Researcher: The target is a Cro/C1-type helix-turn-helix domain protein from unclassified Caudoviricetes, and the binder is a nanobody.

Target sequence, possibly one domain of the protein: MKSNKMNIPVSINVCCAKHGKSKKEFAEFLGIKSQTLSNWLGGRTKPNIFQLEMMAAFFEMTIDEFIKIGA

Starting binder: QVKLQESGGGLVQPGGSLRLSCASSVPLSSFFVLGWYRQAPGKQRELVAGINRDGRTDYADSVKGRFTISRDDAKNTVFLQMNSLTTEDTAVYYCNARSLRRSGFRMYWGQGTQVTVSS

Here is the predicted structure of the unmutated complex.
């Protein structure tokens, strides 16, 4: 496997757009504050692996599928 | 009402071991993910270990190879086996669980248990 340079902000933005979900809906579903989401999208902090699984669950895909979208 | 209760903390010498327990008032299968977090004085709470419904685990880099998370669904209990402890492991350890509801994830915390590693 080559380095796939995960880009979680892109995965979030693309998936929200494709699924017609606002960032607010996304944050509420995950049970996170808007600042937490802002920090992830701005690259100031990174979600942990289980938060990534929760995101993938929101978009009804696997974690691998979710990560590849931003890669 | 979901309740999480930690036990097993205490004082231990460097190099020692402790096993933390987290008893759940509901079946563990109702949770999407269970985990252990810790918070040392003056520091932010950090993920130590987690386990999902399929039994997959992940660990913070600082504890890999020394700590093991496990679950016993029959006892509604999650465990954290901590080996080769160092003073940097001194913290309050919190059990955490997340359940998936129709309206989103719900998060639950235990009260915490103190682990002190000191000679």
């Amino acid at each position: 496997m080559k380095s796939n340079k995960m880009n979680i902000p892109v995965s979030i933005n693309v998936c929200c757009a494709k699924h017609g979900k606002s960032k607010k809906e996304f944050a509420e579903f995950l049970g996170i504050k808007s600042q937490t989401l802002s920090n992830w999208l701005g690259g100031r902090t990174k979600p942990n692996i289980f938060q990534l699984e929760m995101m993938a669950a929101f978009f009804e895909m696997t974690i691998d599928e979710f990560i590849k979208i931003g890669a | 009402q979901v309740k999480l209760q930690e036990s097993g903390g205490g004082l231990v010498q460097p190099g020692g071991s402790l096993r933390l327990s987290c008893a759940s008032s509901v079946p563990l299968s109702s949770f999407f993910v269970l985990g252990w977090y810790r918070q040392a004085p003056g520091k932010q709470r950090e993920l130590v270990a987690g386990i999902n419904r399929d039994g997959r685990t992940d660990y913070a880099d600082s504890v890999k190879g020394r700590f093991t998370i496990s679950r016993d669904d029959a006892k509604n209990t999650v465990f954290l086996q901590m080996n080769s402890l160092t003073t940097e492991d001194t913290a309050v350890y919190y059990c955490n669980a997340r359940s998936l509801r129709r309206s989103g994830f719900r998060m639950y915390w235990g009260q915490g248990t103190q682990v002190t590693v000191s000679s």

Where is the site?

Modeller: It is mostly helical, with hydrophobic target residues such as Phe29, Phe50, Met54, Ala57 and Phe58 alongside polar ones such as Asn48 and Glu53. All structures and outcomes here are computed predictions, not experimental measurements. Numbering runs sequentially along each chain, without an antibody scheme.

Researcher: The binder's Asn52, in CDR2, hydrogen bonds to target Glu53. What does mutating asparagine 52 to histidine do?

Modeller: It is predicted to be severely damaging. No reliable binding pose emerges, perhaps because the larger ring cannot fit where the amide makes its bond.

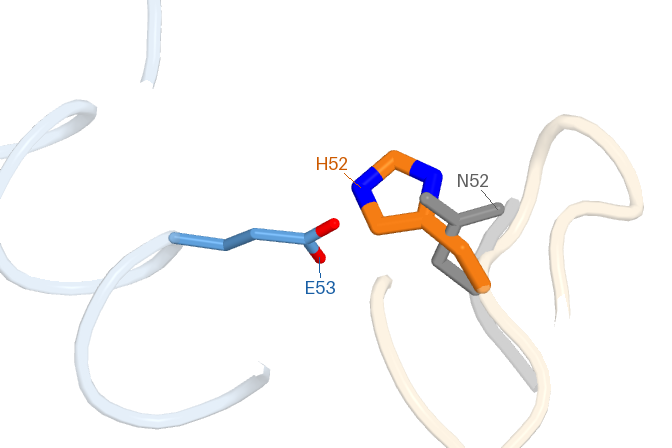
Asparagine 52 to histidine, overlaid on the earlier pose by target Glu53, with the old side chain gray, the new orange and the target blue. In every panel, a dashed line is a polar contact in that particular model; only those that persist from model to model count as bonds in the text.

Researcher: And phenylalanine 32 to tyrosine? That CDR1 ring rests against target Glu53, Met54 and Ala57.

Modeller: The design comes out behind in the prediction, with its placement uncertain. The added hydroxyl may be hard to accommodate on this largely nonpolar patch.

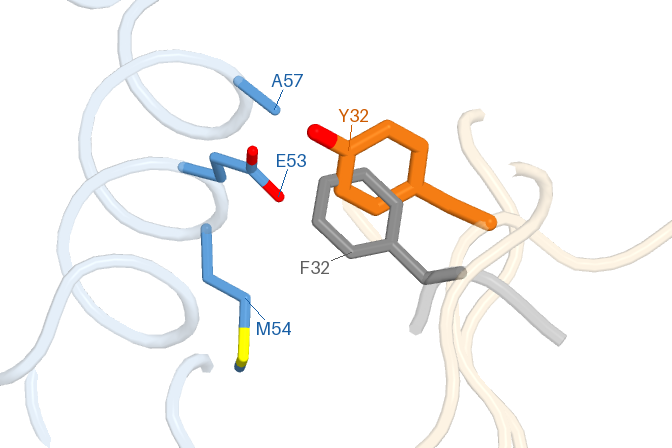
Phenylalanine 32 to tyrosine, with target Glu53, Met54 and Ala57.

Researcher: What about aspartate 54 to arginine, aspartate 58 to asparagine and serine 103 to glycine together?

Modeller: In CDR2, Asp54 has no consistent partner, while Asp58 lies against target Ile49 and Phe50. In CDR3, Ser103 grazes target Glu28 and Phe29. The modelled interface improves, making this the running best.

The pose shifts: Asn58 hydrogen bonds to target Asn48 and still meets Phe50, the Gly103 backbone bonds to target Lys21, and Arg54 remains unengaged. Binder Phe32 trades target Glu53 for Phe29, binder Asn52 and Arg56 gain target Phe50 and Ile49 respectively, and binder Leu47 leaves target Asn48 and Phe50. The new hydrogen bonds may help, but no single mutation can take the credit.

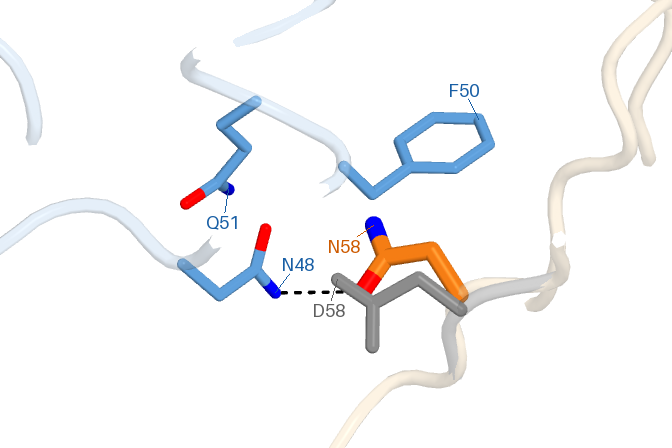
Aspartate 58 to asparagine in the new pose, with target Asn48, Phe50 and Gln51.

Researcher: Binder Phe105, in CDR3, now touches target Glu28, Phe29 and Phe58. How does phenylalanine 105 to tyrosine fare?

Modeller: It is predicted to be advantageous and is carried forward. Tyr105 keeps target Phe29 and Phe58, and binder Arg54 gains a salt bridge to target Glu53. The ring probably preserves aromatic packing, though no contact shows what the hydroxyl adds.

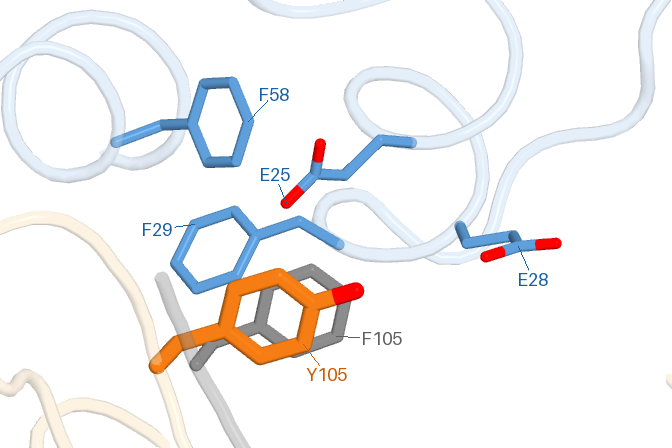
Phenylalanine 105 to tyrosine, with target Glu25, Glu28, Phe29 and Phe58.

Researcher: Binder Ile51 only brushes target Phe50. What happens with isoleucine 51 to lysine?

Modeller: The modelled interface deteriorates sharply. Lys51 is just as marginal a contact, but binder Phe32, Val33 and Gly103 lose target Phe29, Met54 and Lys21 respectively. This position usually faces a nanobody's core, so a charge could distort the binding surface.

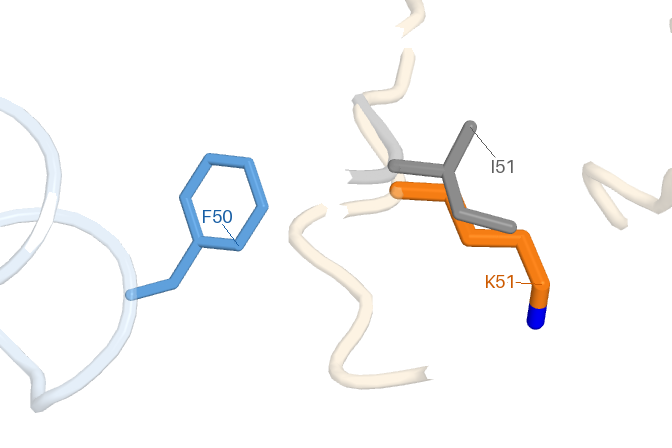
Isoleucine 51 to lysine, near target Phe50.

Researcher: And arginine 98 to lysine, in CDR3? The arginine hydrogen bonds to the backbone of target Phe29 and leans on Phe29 and Met54.

Modeller: This comes out ahead in the prediction and becomes the running best. Lys98 retains only the packing against target Phe29, while binder framework residue Leu47 gains target Gly31. A slimmer side chain may let the surfaces settle together, but the contacts do not clearly explain the gain.

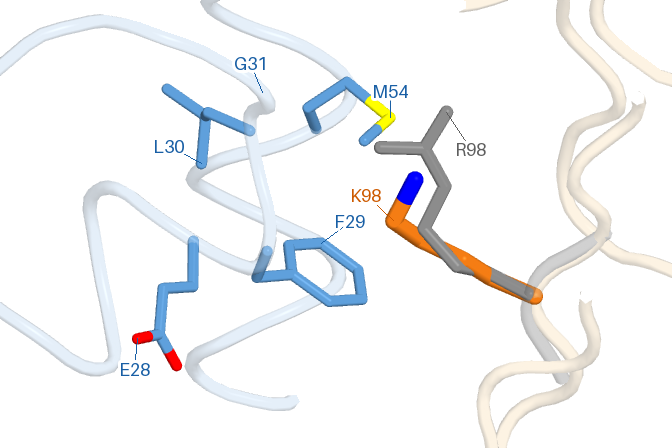
Arginine 98 to lysine, with target Glu28, Phe29, Leu30, Gly31 and Met54.

Researcher: Binder Tyr105 sits against target Phe29 and Phe58. What does tyrosine 105 to arginine give?

Modeller: A design far behind in the prediction. Arg105 makes no lasting contact, although binder Lys98, Leu100 and Met107 pick up target Met54, Ala57 and Phe29 respectively. A flexible, charged chain seems a poor substitute for the ring.

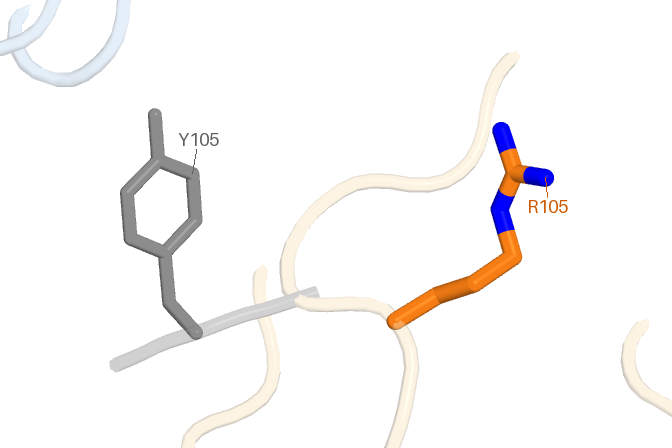
Tyrosine 105 to arginine in the new pose, with no target residue near enough to draw.

Researcher: And tyrosine 105 to leucine, at the same two target rings?

Modeller: That is predicted to be highly damaging. Leu105 reaches target Phe29 but not Phe58. Binder Lys98 gains target Met54, while binder Tyr37 loses target Gly31. Hydrophobicity alone appears insufficient, and spanning both phenylalanines probably takes an aromatic ring.

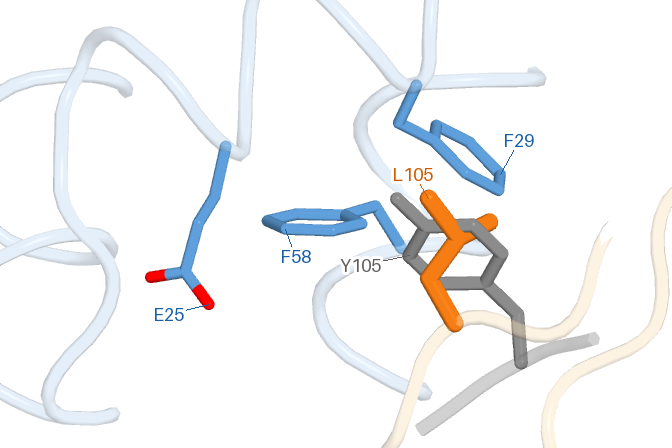
Tyrosine 105 to leucine, with target Glu25, Phe29 and Phe58.

Researcher: In the running best, binder Arg54 only skims target Glu53. What about arginine 54 to aspartate?

Modeller: The reversal is predicted to be tolerated, but with no clear gain Arg54 stays. Asp54 has no stable partner, and binder Asn52 loses target Phe50. Charge seems to matter little at this peripheral position.

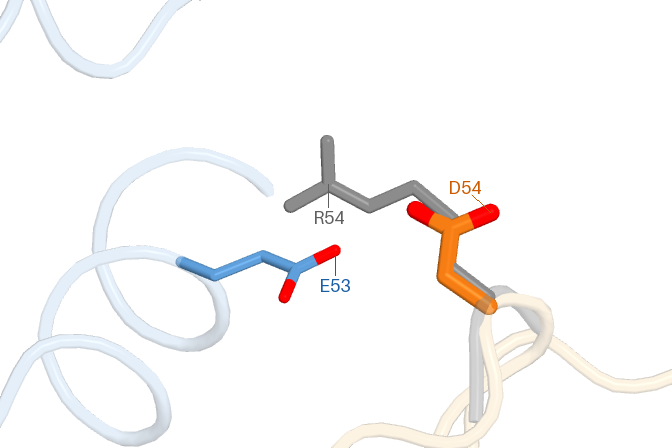
Arginine 54 to aspartate, near target Glu53.

Researcher: Binder Phe32 now covers target Phe29, Met54 and Ala57. How does phenylalanine 32 to arginine do?

Modeller: The modelled interface deteriorates greatly, leaving no dependable pose. Those nonpolar partners probably cannot compensate for burying a charge.

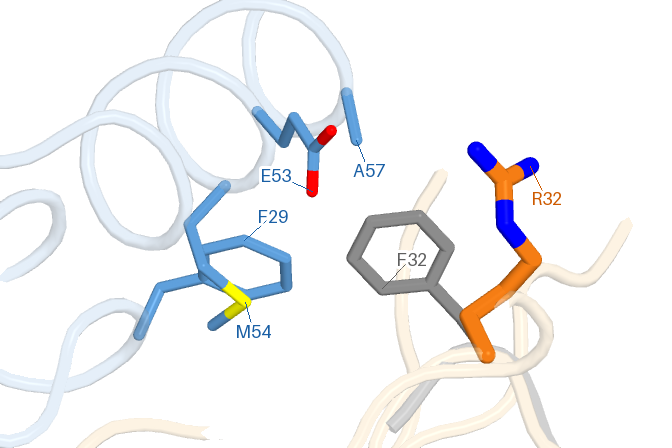
Phenylalanine 32 to arginine, overlaid on the earlier pose with target Phe29, Glu53, Met54 and Ala57.

Researcher: Suppose CDR2 takes glycine 50 to proline, arginine 56 to leucine and threonine 57 to aspartate?

Modeller: Gly50 and Thr57 hardly reach target Phe50, whereas Arg56 lies along target Ile49, Phe50 and Glu53, forming a salt bridge with the glutamate. The design comes out about level in the prediction and is not kept. Pro50 and Leu56 both rest on target Phe50, while Asp57 just grazes it. The nonpolar packing may offset the lost bridge, or the bridge may contribute little.

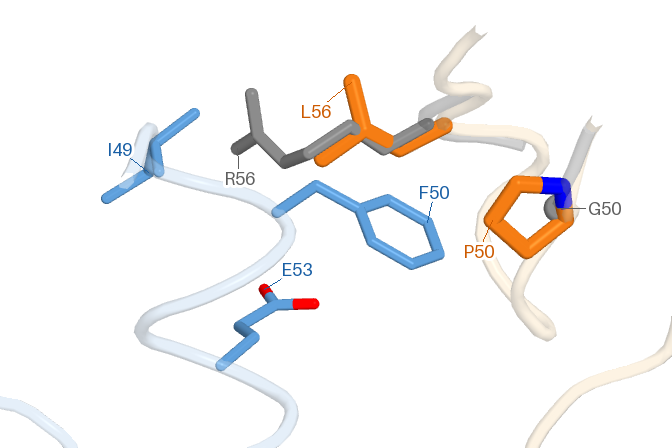
Arginine 56 to leucine and glycine 50 to proline, with target Ile49, Phe50 and Glu53.

Researcher: And phenylalanine 32 to aspartate, where the ring meets target Phe29, Met54 and Ala57?

Modeller: It comes out far behind in the prediction. Asp32 holds no consistent contact and binder Val33 loses target Phe50, though binder Lys98 and Leu100 gain target Met54 and Ala57 respectively. A short carboxylate likely prefers water to this oily patch.

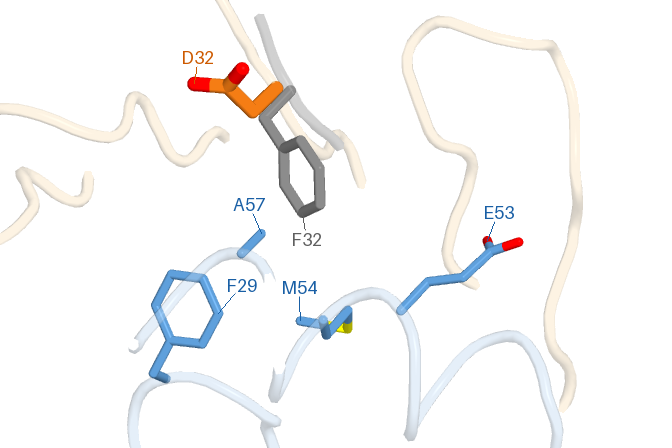
Phenylalanine 32 to aspartate, with target Phe29, Glu53, Met54 and Ala57.

Researcher: What about arginine 56 to glycine? That arginine touches target Ile49 and Phe50 and bridges to Glu53.

Modeller: It is predicted to be tolerated, and the running best stands. Gly56 scarcely meets target Phe50, and binder Phe32 gains target Glu53. This suggests the salt bridge is dispensable, perhaps because water competes for both charges.

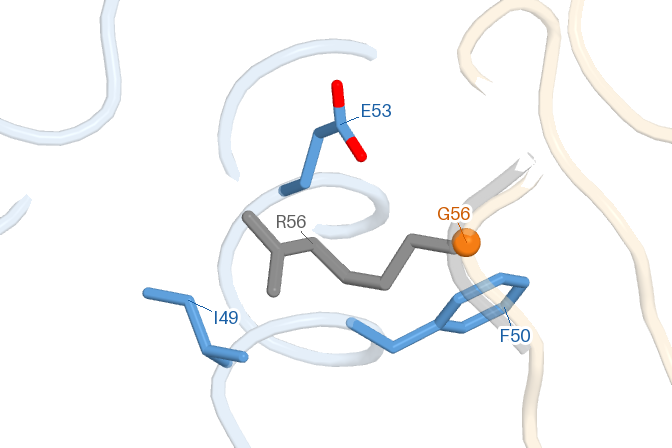
Arginine 56 to glycine, with target Ile49, Phe50 and Glu53.

Researcher: Binder Gly104, in CDR3, makes glancing contact with target Glu60. How does glycine 104 to glutamine fare?

Modeller: The modelled interface deteriorates severely. Gln104 still only brushes target Glu60, while binder Val33 loses target Met54 and binder Leu100 gains target Ala57. These contacts explain little; the loop may need a backbone shape that glycine adopts more easily.

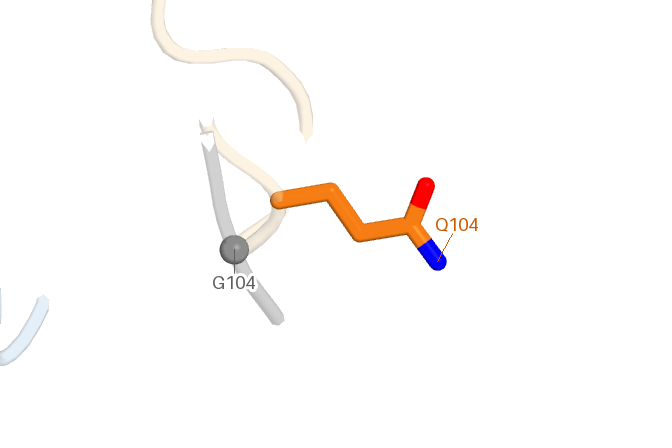
Glycine 104 to glutamine, with no target residue close enough to show.

Researcher: What does phenylalanine 32 to lysine do opposite the ring's partners, target Phe29, Met54 and Ala57?

Modeller: It is predicted to be very damaging. The binder repositions and Lys32 finds no lasting partner. Binder Val33, Asn52 and Arg56 lose packing against target Met54, Phe50 and Glu53 respectively, while binder Tyr105 gains target Ala57. The ring seems to anchor the surrounding contacts too.

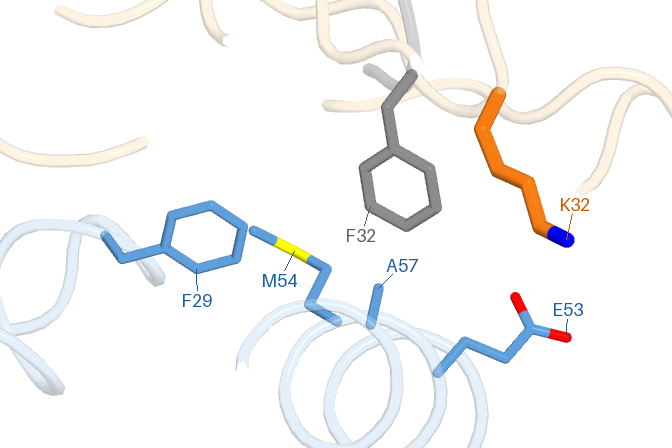
Phenylalanine 32 to lysine, with target Phe29, Glu53, Met54 and Ala57.

Researcher: And phenylalanine 32 to leucine, on the same patch?

Modeller: That comes out far behind in the prediction. Leu32 keeps only target Phe29. Binder Tyr37 and Leu47 leave target Gly31, and binder Leu100 leaves target Phe29, although binder Tyr105 gains a hydrogen bond to target Glu28. The patch probably needs a broad, flat side chain as well as a nonpolar one.

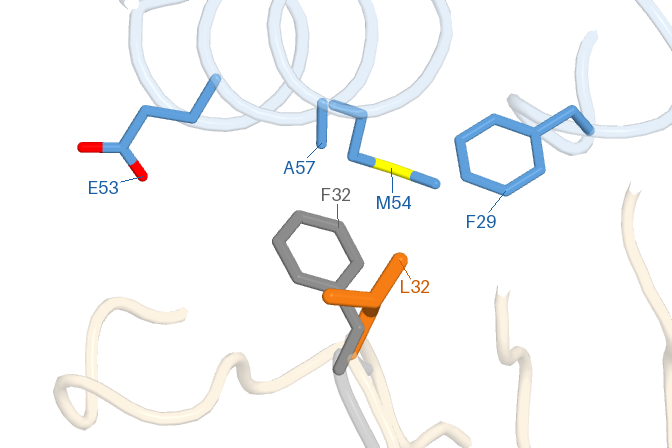
Phenylalanine 32 to leucine, with target Phe29, Glu53, Met54 and Ala57.

Researcher: What about combining glycine 50 to serine, arginine 54 to glycine and glycine 103 to glutamate?

Modeller: Binder Gly50 and Arg54 lightly touch target Phe50 and Glu53 respectively, and the Gly103 backbone hydrogen bonds to target Lys21 and Glu60. The modelled interface deteriorates drastically, with no trustworthy pose. Glu103 might repel target Glu60 or reshape the loop, but the three effects cannot be separated.

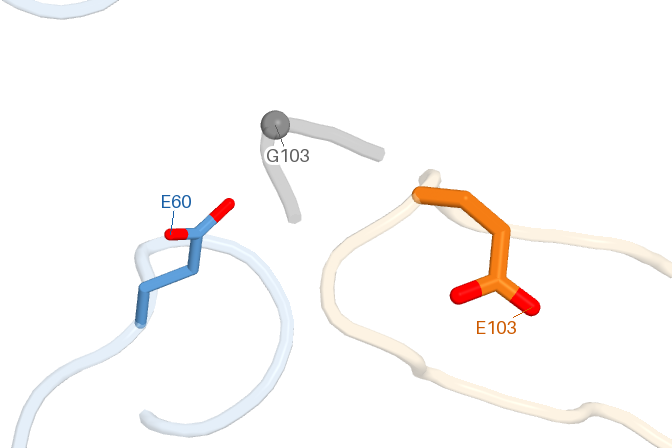
Glycine 103 to glutamate, overlaid on the earlier pose by target Glu60.

Researcher: Binder Asn58 hydrogen bonds to target Asn48 and rests on Phe50. What happens with asparagine 58 to lysine?

Modeller: The mutation is predicted to be highly damaging, and the binder cannot be placed reliably. A long, charged chain probably cannot reproduce the short amide's fit.

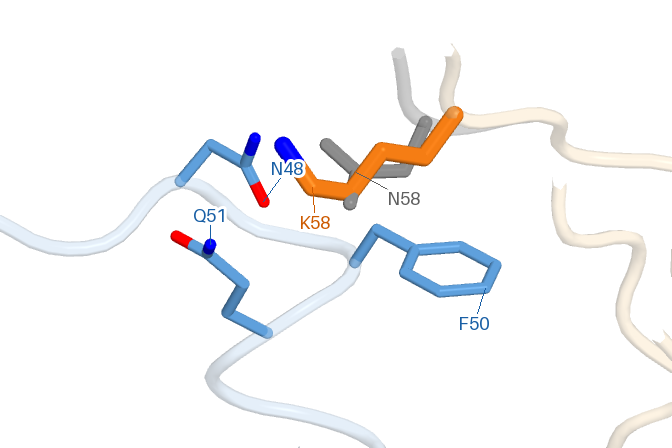
Asparagine 58 to lysine, with target Asn48, Phe50 and Gln51.

Researcher: And asparagine 52 to phenylalanine, glycine 103 to lysine and tyrosine 105 to valine together?

Modeller: Binder Asn52 touches target Phe50 and bonds to Glu53, binder Gly103 bonds to target Lys21 and Glu60, and binder Tyr105 spans target Phe29 and Phe58. The design falls far behind in the prediction, without a credible pose. Losing either the hydrogen bonds or the aromatic packing could be responsible.

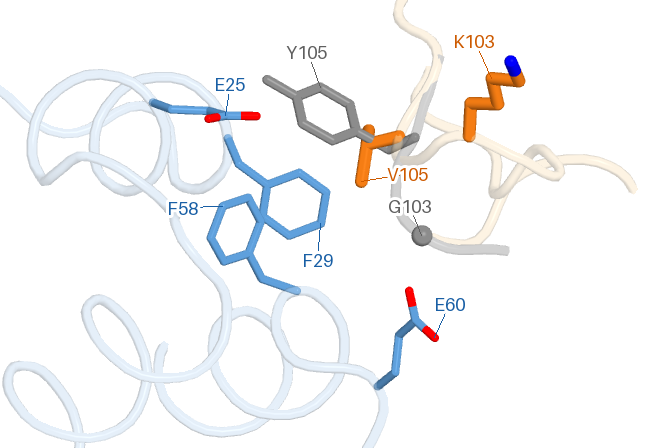
Tyrosine 105 to valine and glycine 103 to lysine, overlaid on the earlier pose with target Glu25, Phe29, Phe58 and Glu60.

Researcher: Which design is best overall?

Modeller: The one carrying aspartate 54 to arginine, aspartate 58 to asparagine, arginine 98 to lysine, serine 103 to glycine and phenylalanine 105 to tyrosine. It comes out far ahead of the start in the prediction, with a confidently modelled interface.

Final binder: QVKLQESGGGLVQPGGSLRLSCASSVPLSSFFVLGWYRQAPGKQRELVAGINRRGRTNYADSVKGRFTISRDDAKNTVFLQMNSLTTEDTAVYYCNAKSLRRGGYRMYWGQGTQVTVSS

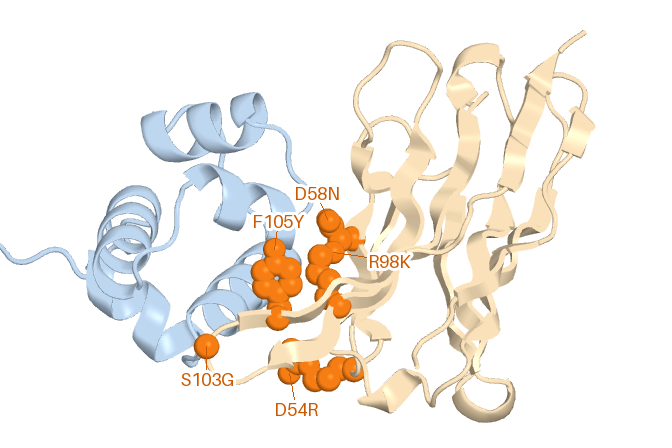
The final complex, with the target pale blue, the binder pale orange and side chains that differ from the start as orange spheres.

Researcher: So what does this target want from a binder?

Modeller: The predictions favor two aromatic anchors: binder Phe32 on target Phe29, Met54 and Ala57, and binder Tyr105 across target Phe29 and Phe58, with lysine preferred over arginine at binder position 98. Around them, they favor compact amides at binder positions 52 and 58, hydrogen bonding to target Glu53 and Asn48, and glycines at 103 and 104, where the loop approaches target Lys21 and Glu60. Binder positions 54 and 56 appear forgiving.

In the binder, the predictions argue against a charge or leucine at either anchor, tyrosine at 32, histidine at 52, lysine at 51 or 58, and larger side chains in place of the two CDR3 glycines.